Client: The target is a DUF551 domain-containing protein from Spirosoma: MKNIIATIPKSRFKTWELAERVVKRCDGEKWFWTLRMPRKPKNDPIGSLCYMVYNDQIRGYFDIIDVDEAKNWEWHQERQQEGFVLVLANWHPVFGLPEMAGFQGWRYTALRP

The starting antibody Fv, numbered sequentially along each chain, is: VH: EVQLQESGPSLVKPSQTLSLTCSVTGDSVASGSWSWIRKFPGNKLEYMGYIDSKGNTAYHPSLKSRISITRDTSKNQHYLQLSSVTTEDTATYYCANGNLAYWGEGTLVTVSA VL: DIVLTQSPATLSVTPGDSVSLSCRASQSIGLLLHWYQQKSHESPRLLIKYAKFLVSGIPSRFSGSGSGTDFTLSINSVETEDFGMYFCQQSKRKISTFGGGTKLEIK

Predicted complex (target, then binder):
């Protein structure tokens, strides 16, 4: 079972404080964090973790609670109905990891809590 | 700890509007999401709908023409109204928080002539 | 539109037995499945959230497993206070649905 890592762009949130308030609200009931993906991950990611980078620091991780076609996911306004969404919830902050530059998309990671 | 308590009539005549109040303590109605659920005779549970922290609602499709969920953040209460009731609306009505972790005690409402 | 089918409808057991309750979803819901206990004249009590995460204060004899469409609630060594109804609930849709329930009763 492989964990993944992705980026919260600075263009979406000007400070970590603003981003942190939003990630903390993603409780998996009425609020979710989603990542758009053109294809499903090769390995089933459900039950693995998704680490998030913001401003060159790994800030924490979510649980990966679902993967679905973007057109079928009710909980967000979707401008693009193609591809898949990775559905994330239950934020866990992490401190003291090495710096990591942000990047587009997602990657597999060996990070473990 | 969040506590919820339903209040309202226990007997309602057919064609009338059923009105219930949920009083919340230990959390702010303004900042949360709040749900109504009912349990029919025979142990069938039905999720009726919710109101979120922005005041947006979602309702069970079979109830959409008859249901209203509202809130009064100054009283820390939220409300269920179900119009044009029939005997098929006889059930125990529960209020709960958005992720259904905290439930009220429930109140039996009988619809009878 | 997501139907949850629970089986069996009734489980008759002796205290100390270990049991498994099944919930099957009509389409994949990932981990968005939750388990509740409801005793007579009480409100539902959340036991397991997101298929497998035990809620604080729930005894460790309860556990959950599964993802996608097939889910199991397990009770290791049933105690007398465990008898009652068990429901699964999906939260993938804005309007949730519940299973029909499994009654756990003393043999």
């Amino acid at each position: 079972m492989k964990n993944i890592i992705a980026t919260i762009p600075k263009s979406r949130f000007k400070t970590w404080e603003l981003a942190e308030r939003v990630v903390k609200r993603c409780d998996g009931e009425k609020w979710f964090w989603t990542l758009r993906m053109p294809r499903k991950p090769k390995n089933d990611p459900i039950g693995s973790l998704c680490y998030m980078v913001y401003n060159d620091q790994i800030r924490g991780y979510f649980d990966i609670i679902d993967v679905d076609e973007a057109k079928n996911w009710e909980w967000h306004q979707e401008r693009q109905q193609e591809g898949f969404v990775l559905v994330l919830a239950n934020w866990h902050p992490v401190f003291g990891l090495p710096e990591m530059a942000g990047f587009q998309g997602w990657r597999y990671t060996a990070l473990r809590p | 700890e969040v506590q919820l308590q339903e209040s309202g009539p226990s007997l309602v005549k057919p064609s009338q509007t059923l009105s219930l109040t949920c009083s919340v303590t230990g959390d702010s109605v303004a900042s949360g999401s709040w749900s109504w659920i009912r349990k029919f005779p025979g142990n069938k549970l039905e999720y009726m709908g919710y109101i979120d922290s922005k005041g947006n609602t979602a309702y069970h499709p079979s109830l959409k023409s008859r249901i209203s969920i509202t809130r009064d953040t100054s009283k820390n209460q939220h409300y269920l109204q179900l119009s044009s009731v029939t005997t098929e609306d006889t059930a125990t009505y529960y209020c709960a928080n958005g992720n259904l972790a905290y439930w009220g005690e429930g109140t039996l409402v009988t619809v009878s002539a | 539109d997501i139907v949850l089918t629970q089986s069996p409808a009734t489980l008759s057991v002796t205290p100390g037995d270990s049991v498994s309750l099944s919930c099957r979803a009509s389409q994949s819901i990932g981990l968005l499945l939750h388990w509740y206990q409801q005793k007579s004249h009480e409100s539902p009590r959340l036991l397991i959230k997101y298929a497998k995460f035990l809620v604080s204060g729930i005894p460790s004899r309860f556990s959950g497993s599964g993802s996608g469409t097939d889910f199991t609630l397990s009770i290791n060594s049933v105690e007398t206070e465990d008898f009652g109804m068990y429901f699964c609930q999906q939260s993938k849709r804005k309007i949730s649905t519940f299973g029909g329930g499994t009654k756990l009763e003393i043999k």

Consultant: All structures and binding effects here are computed predictions, not measurements.

Client: VL Lys94 hydrogen-bonds through its backbone to target Glu74 and rests against Trp75. Is VL K94E expected to keep, gain or lose binding?

Consultant: It is likely to lose a great deal, and no reliable pose emerges. Placing an acid near target Glu74 may be the problem. The starting design remains the reference.

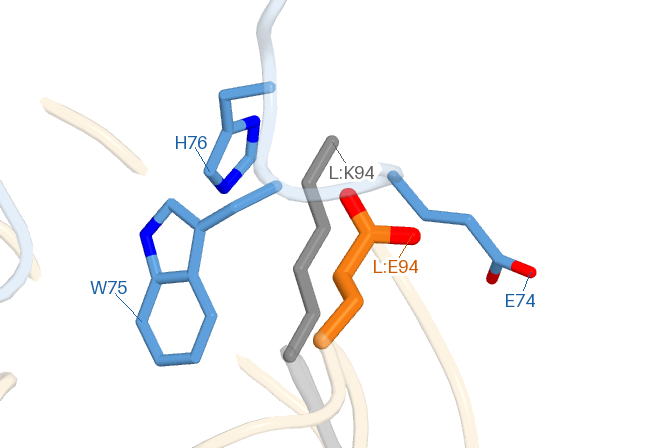
VL K94E near target Glu74, Trp75 and His76, with the old side chain gray, the new orange and target residues blue. Only one of the repeated predictions is pictured each time, with dashes for its possible hydrogen bonds; the description keeps to bonds found in a majority of the models.

Client: Does VH G32R + VL K94E show enhanced predicted affinity? VH Gly32, in CDR-H1, has no steady contact.

Consultant: Yes, enhanced, and this becomes the reference. VH Arg32 forms a salt bridge with target Glu29, despite nearby Arg25, and VH Ser33 gains hydrogen bonds to Glu29. VL Glu94 stays against Trp75, its backbone now bonding to Lys30. Since K94E alone fares badly, the arginine makes the difference, probably by anchoring CDR-H1.

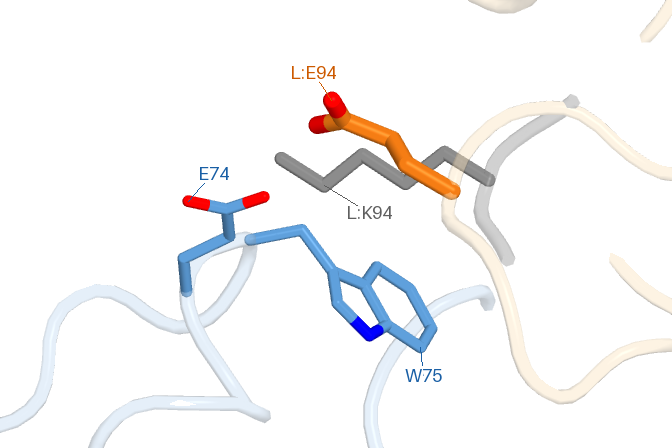
VL K94E with target Glu74 and Trp75.

Client: VH Asp52 has no steady contact, while VL Tyr50 lies against target Phe32, Ile65, Ala89 and Asn90. Tell me whether VH D52S + VL Y50D gains or loses predicted affinity.

Consultant: It loses heavily, with no dependable pose. Replacing a ring with a charge on that largely nonpolar patch is a plausible cause, though the edits aren't separated.

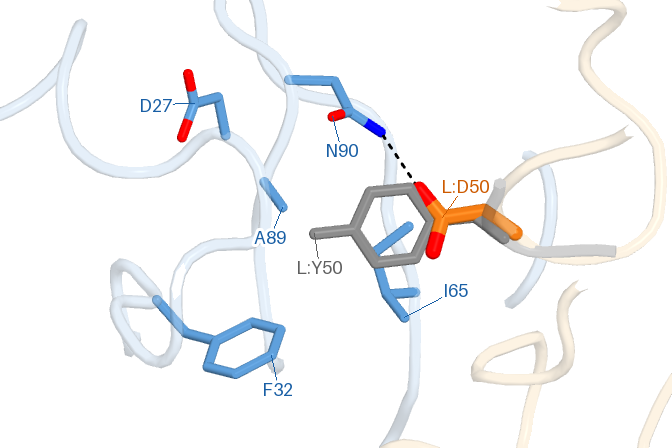
VL Y50D with target Phe32, Ile65, Ala89 and Asn90.

Client: VL Gly30 grazes target Ile46, Ile65 and Asp66, and VL Arg93 grazes Asn72. I'm curious whether VL G30E + R93E leaves the target bound more firmly in the model.

Consultant: No, far less firmly, and the placement is uncertain. Both edits add negative charge near the target's acidic Asp66 and Asp68, so repulsion is possible.

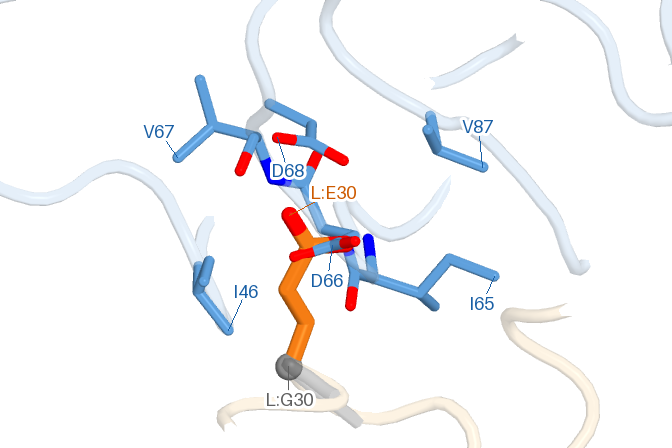
VL G30E, laid onto the reference pose, with target Ile46, Ile65, Asp66 and Asp68.

Client: VH Tyr50 touches target Lys30. VL Leu31 touches Ile46 and Ile65, pairing backbones with the latter. What is expected of VH Y50F + VL L31Y?

Consultant: It is likely to lose binding. VL Tyr31 keeps those contacts and adds target Gly47, but VH Phe50 leaves Lys30, and VH Arg32 and Ser33 lose their bonds to Glu29. Either the missing hydroxyl or the larger ring could be responsible.

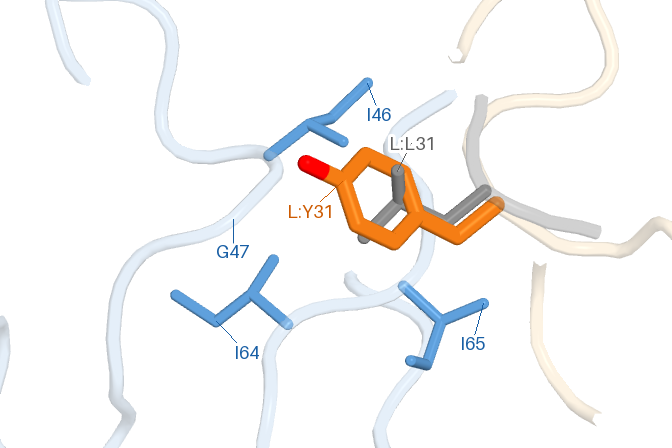
VL L31Y with target Ile46, Gly47 and Ile65.

Client: VH Ser33 hydrogen-bonds to target Glu29 and touches Lys30, while VH Gly98 skims Gly28 and Lys30. Is predicted affinity enhanced by VH S33T + G98Y?

Consultant: No, comparable, so the reference stands. VH Thr33 keeps a hydroxyl and the bonds to target Glu29, and VH Tyr98 lies against Glu29 and Lys30. VH Asp52 gains a salt bridge to Lys30, but VH Asn99 and VL Glu94 lose hydrogen bonds, perhaps cancelling the gains.

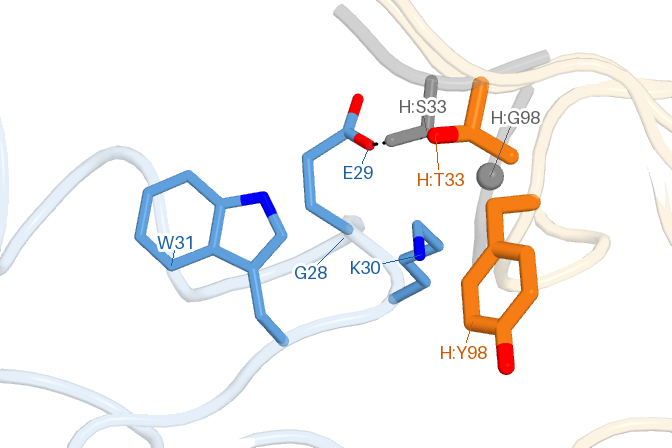
VH S33T + G98Y with target Gly28, Glu29 and Lys30.

Client: Does VL Y50F, removing the hydroxyl from the ring on target Phe32, Ile65, Ala89 and Asn90, gain or lose affinity?

Consultant: Neither; predicted affinity is about unchanged. VL Phe50 meets target Trp31, Ile65 and Ala89, suggesting the ring matters more than the hydroxyl. VH Arg32 loses its salt bridge without evident cost. The tyrosine stays.

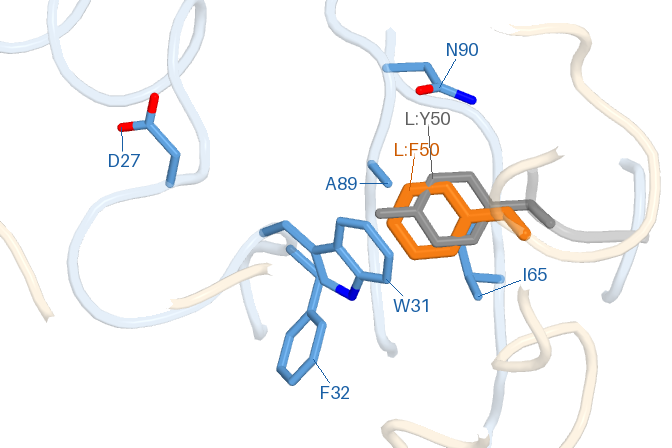
VL Y50F with target Trp31, Phe32, Ile65 and Ala89.

Client: VL Lys52 brushes target Gly47, as VH Gly98 does Gly28 and Lys30. Would VH G98D + VL K52N hold the target more firmly?

Consultant: No, much less firmly, by prediction. VH Asp98 hardly reaches target Lys30, VL Asn52 has no steady contact, and the VH Arg32 salt bridge goes. An acid may be unwelcome near Glu29, though either edit could be responsible.

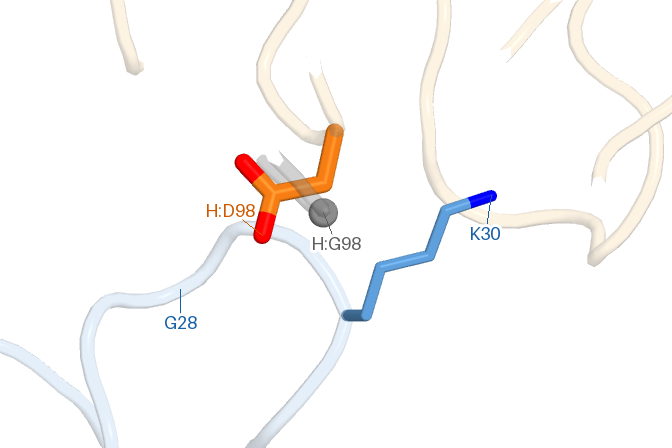
VH G98D with target Gly28 and Lys30.

Client: VH Asn99, in CDR-H3, hydrogen-bonds to the target's Asp27 backbone and touches Gly28. Should VH N99A keep, gain or lose binding?

Consultant: It is likely to lose binding. VH Ala99 only leans on target Glu29, and VL Lys92 slips off Trp73. Asparagine's amide probably suits this exposed backbone, although S33T + G98Y loses the same bond without a net penalty.

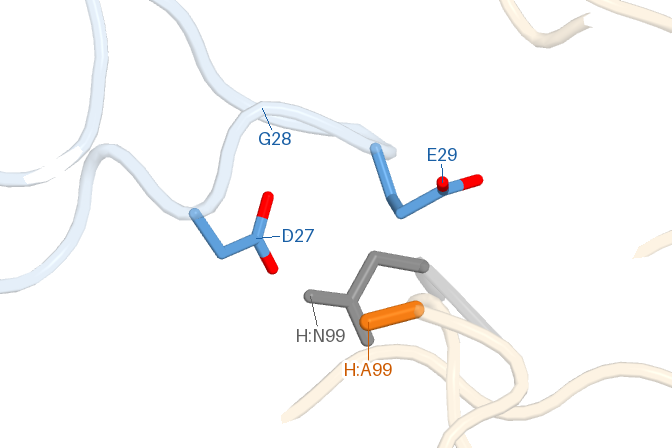
VH N99A with target Asp27, Gly28 and Glu29.

Client: Does VH S33N + VL Y50H enhance predicted affinity? It replaces the serine bonded to target Glu29 and the tyrosine on the Ile65 patch.

Consultant: No, comparable, and neither edit is kept. VH Asn33 retains the backbone bond to target Glu29. VL His50 touches Trp31 and Ile65 and bonds to Trp31's backbone, while VH Tyr50 and VL Glu94 lose Lys30. Another ring seems acceptable on this patch.

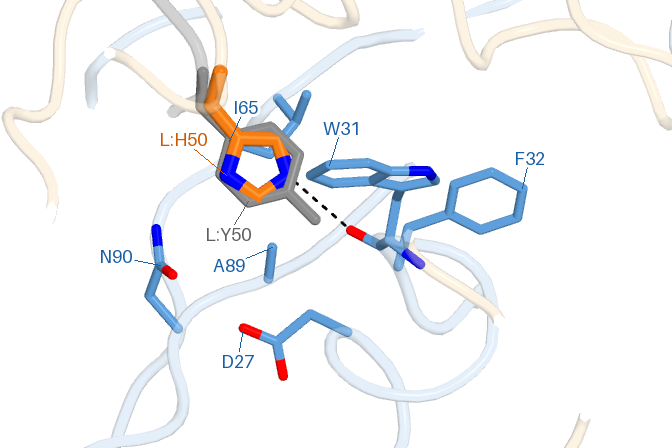
VL Y50H with target Trp31, Phe32 and Ile65.

Client: VL Leu32 nestles among target Phe32, Ile65, Asp66 and Trp73, and VL Ser91 skims Phe32 and Trp75. Tell me how VL L32R + S91T affects affinity.

Consultant: It is predicted to fall sharply, with no trustworthy pose. A long, charged arginine may fit this mostly hydrophobic site poorly, though the threonine could contribute.

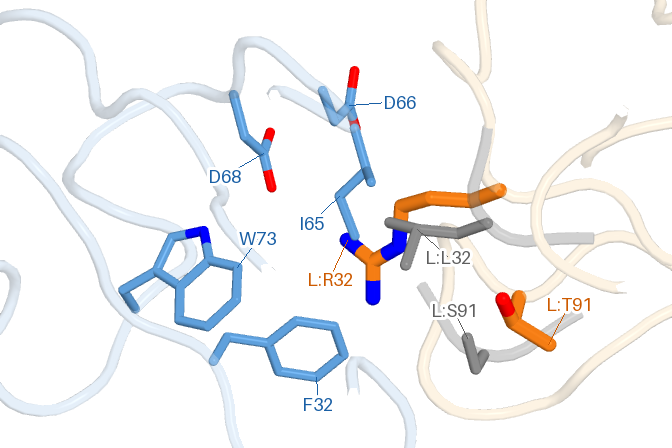
VL L32R + S91T with target Phe32, Ile65, Asp66 and Trp73.

Client: VH Ser53 only brushes target Arg25, and VH Gly98 is still close to Gly28 and Lys30. Is binding modelled as firmer with VH S53K + G98T?

Consultant: No, far less firm. VH Thr98 contacts target Glu29 and Lys30, and VH Lys53 grazes Trp31, but VH Arg32 and Ser33 lose bonds to Glu29. The lysine might repel Arg25, or the branched threonine might disturb its loop.

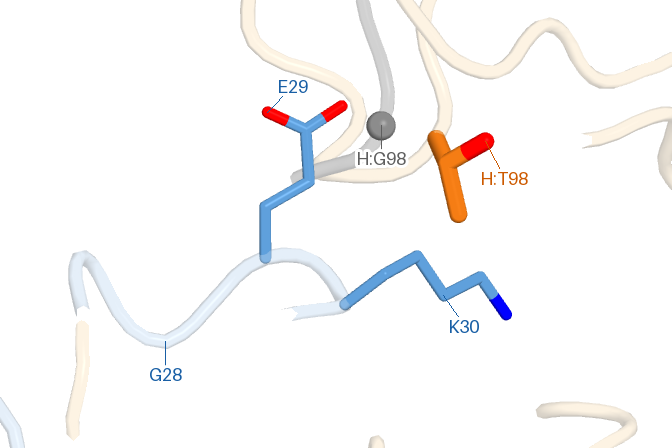
VH G98T with target Gly28, Glu29 and Lys30.

Client: VH G98Q + VL E94L replaces that same glycine, and the glutamate that meets target Lys30 and Trp75. What is the expectation for binding?

Consultant: A likely loss. The pose shifts: VH Gln98 touches target Lys30, VL Leu94 meets Glu74 and Trp75, and VH Ser33 lets go of Glu29. The pair may undo the arrangement gained with G32R + K94E.

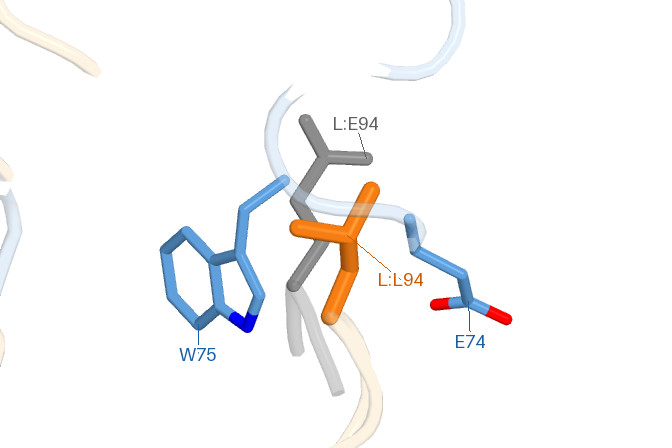
VL E94L with target Glu74 and Trp75.

Client: Is predicted affinity enhanced by VH S33Q + VL L32F? The serine bonds to target Glu29, and the leucine sits between Phe32, Ile65 and Trp73.

Consultant: No, greatly diminished, and the complex is not reliably placed. Both residues grow, so either could crowd its site.

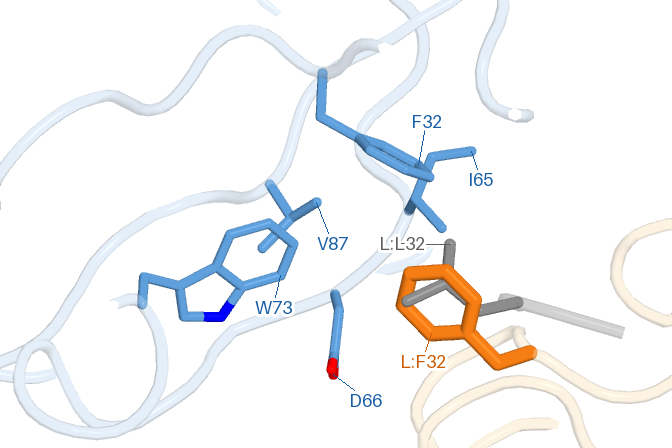
VL L32F with target Phe32, Ile65, Asp66 and Trp73.

Client: VL Gly30 lies close to target Ile46, Ile65 and Asp66, and VL Phe53 rests on Asp63. Does VL G30Y + F53S gain or lose affinity?

Consultant: The prediction is a large loss, without a credible pose. There may be little room at VL 30, since both variants replacing this glycine fare badly, but losing the VL Phe53 contact could also explain it.

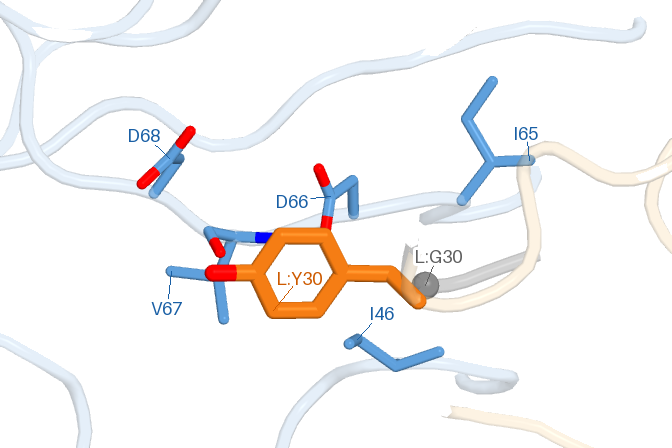
VL G30Y, laid onto the reference pose, with target Ile46, Ile65 and Asp66.

Client: VL Ser96, in CDR-L3, just reaches target Lys30. I'm curious whether VL S96D leaves the target bound more firmly.

Consultant: Yes, more firmly in the prediction, and it becomes the reference. VL Asp96 forms a salt bridge with target Lys30, and VL Arg93 gains a hydrogen bond to Asn72's backbone. The likely reason is a short acid placed right beside a positive partner.

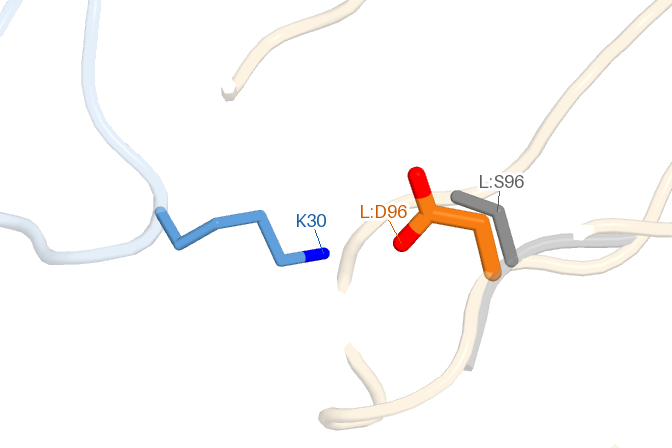
VL S96D with target Lys30.

Client: Which design is best overall?

Consultant: The one carrying VH G32R + VL K94E + VL S96D, which has a confidently modelled interface and is predicted to bind better than the start: VH: EVQLQESGPSLVKPSQTLSLTCSVTGDSVASRSWSWIRKFPGNKLEYMGYIDSKGNTAYHPSLKSRISITRDTSKNQHYLQLSSVTTEDTATYYCANGNLAYWGEGTLVTVSA VL: DIVLTQSPATLSVTPGDSVSLSCRASQSIGLLLHWYQQKSHESPRLLIKYAKFLVSGIPSRFSGSGSGTDFTLSINSVETEDFGMYFCQQSKREIDTFGGGTKLEIK

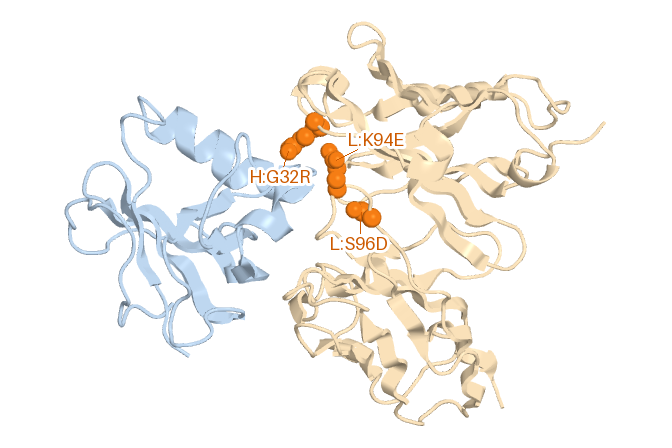
The final complex, with the target pale blue, the binder pale orange and the changed side chains as orange spheres.

Client: What does this target want from a binder?

Consultant: Around target Glu29 and Lys30, the predictions favor complementary charges: arginine at VH 32 and aspartate at VL 96. Glutamate at VL 94 is favorable only alongside that arginine. Small polar residues suit VH 33, and asparagine suits VH 99. VL Lys92 supplies the positive charge facing target Asp66 and Asp68, though no step varies it.

On the hydrophobic surface around target Ile65, they favor keeping leucines at VL 31 and 32 and a ring at VL 50.

They discourage charges on that surface, extra acids near Asp66, and bulk at VL 30 or 32, although these cautions rest on paired edits. No variant replacing VH Gly98 improves on the reference, even when it adds contacts.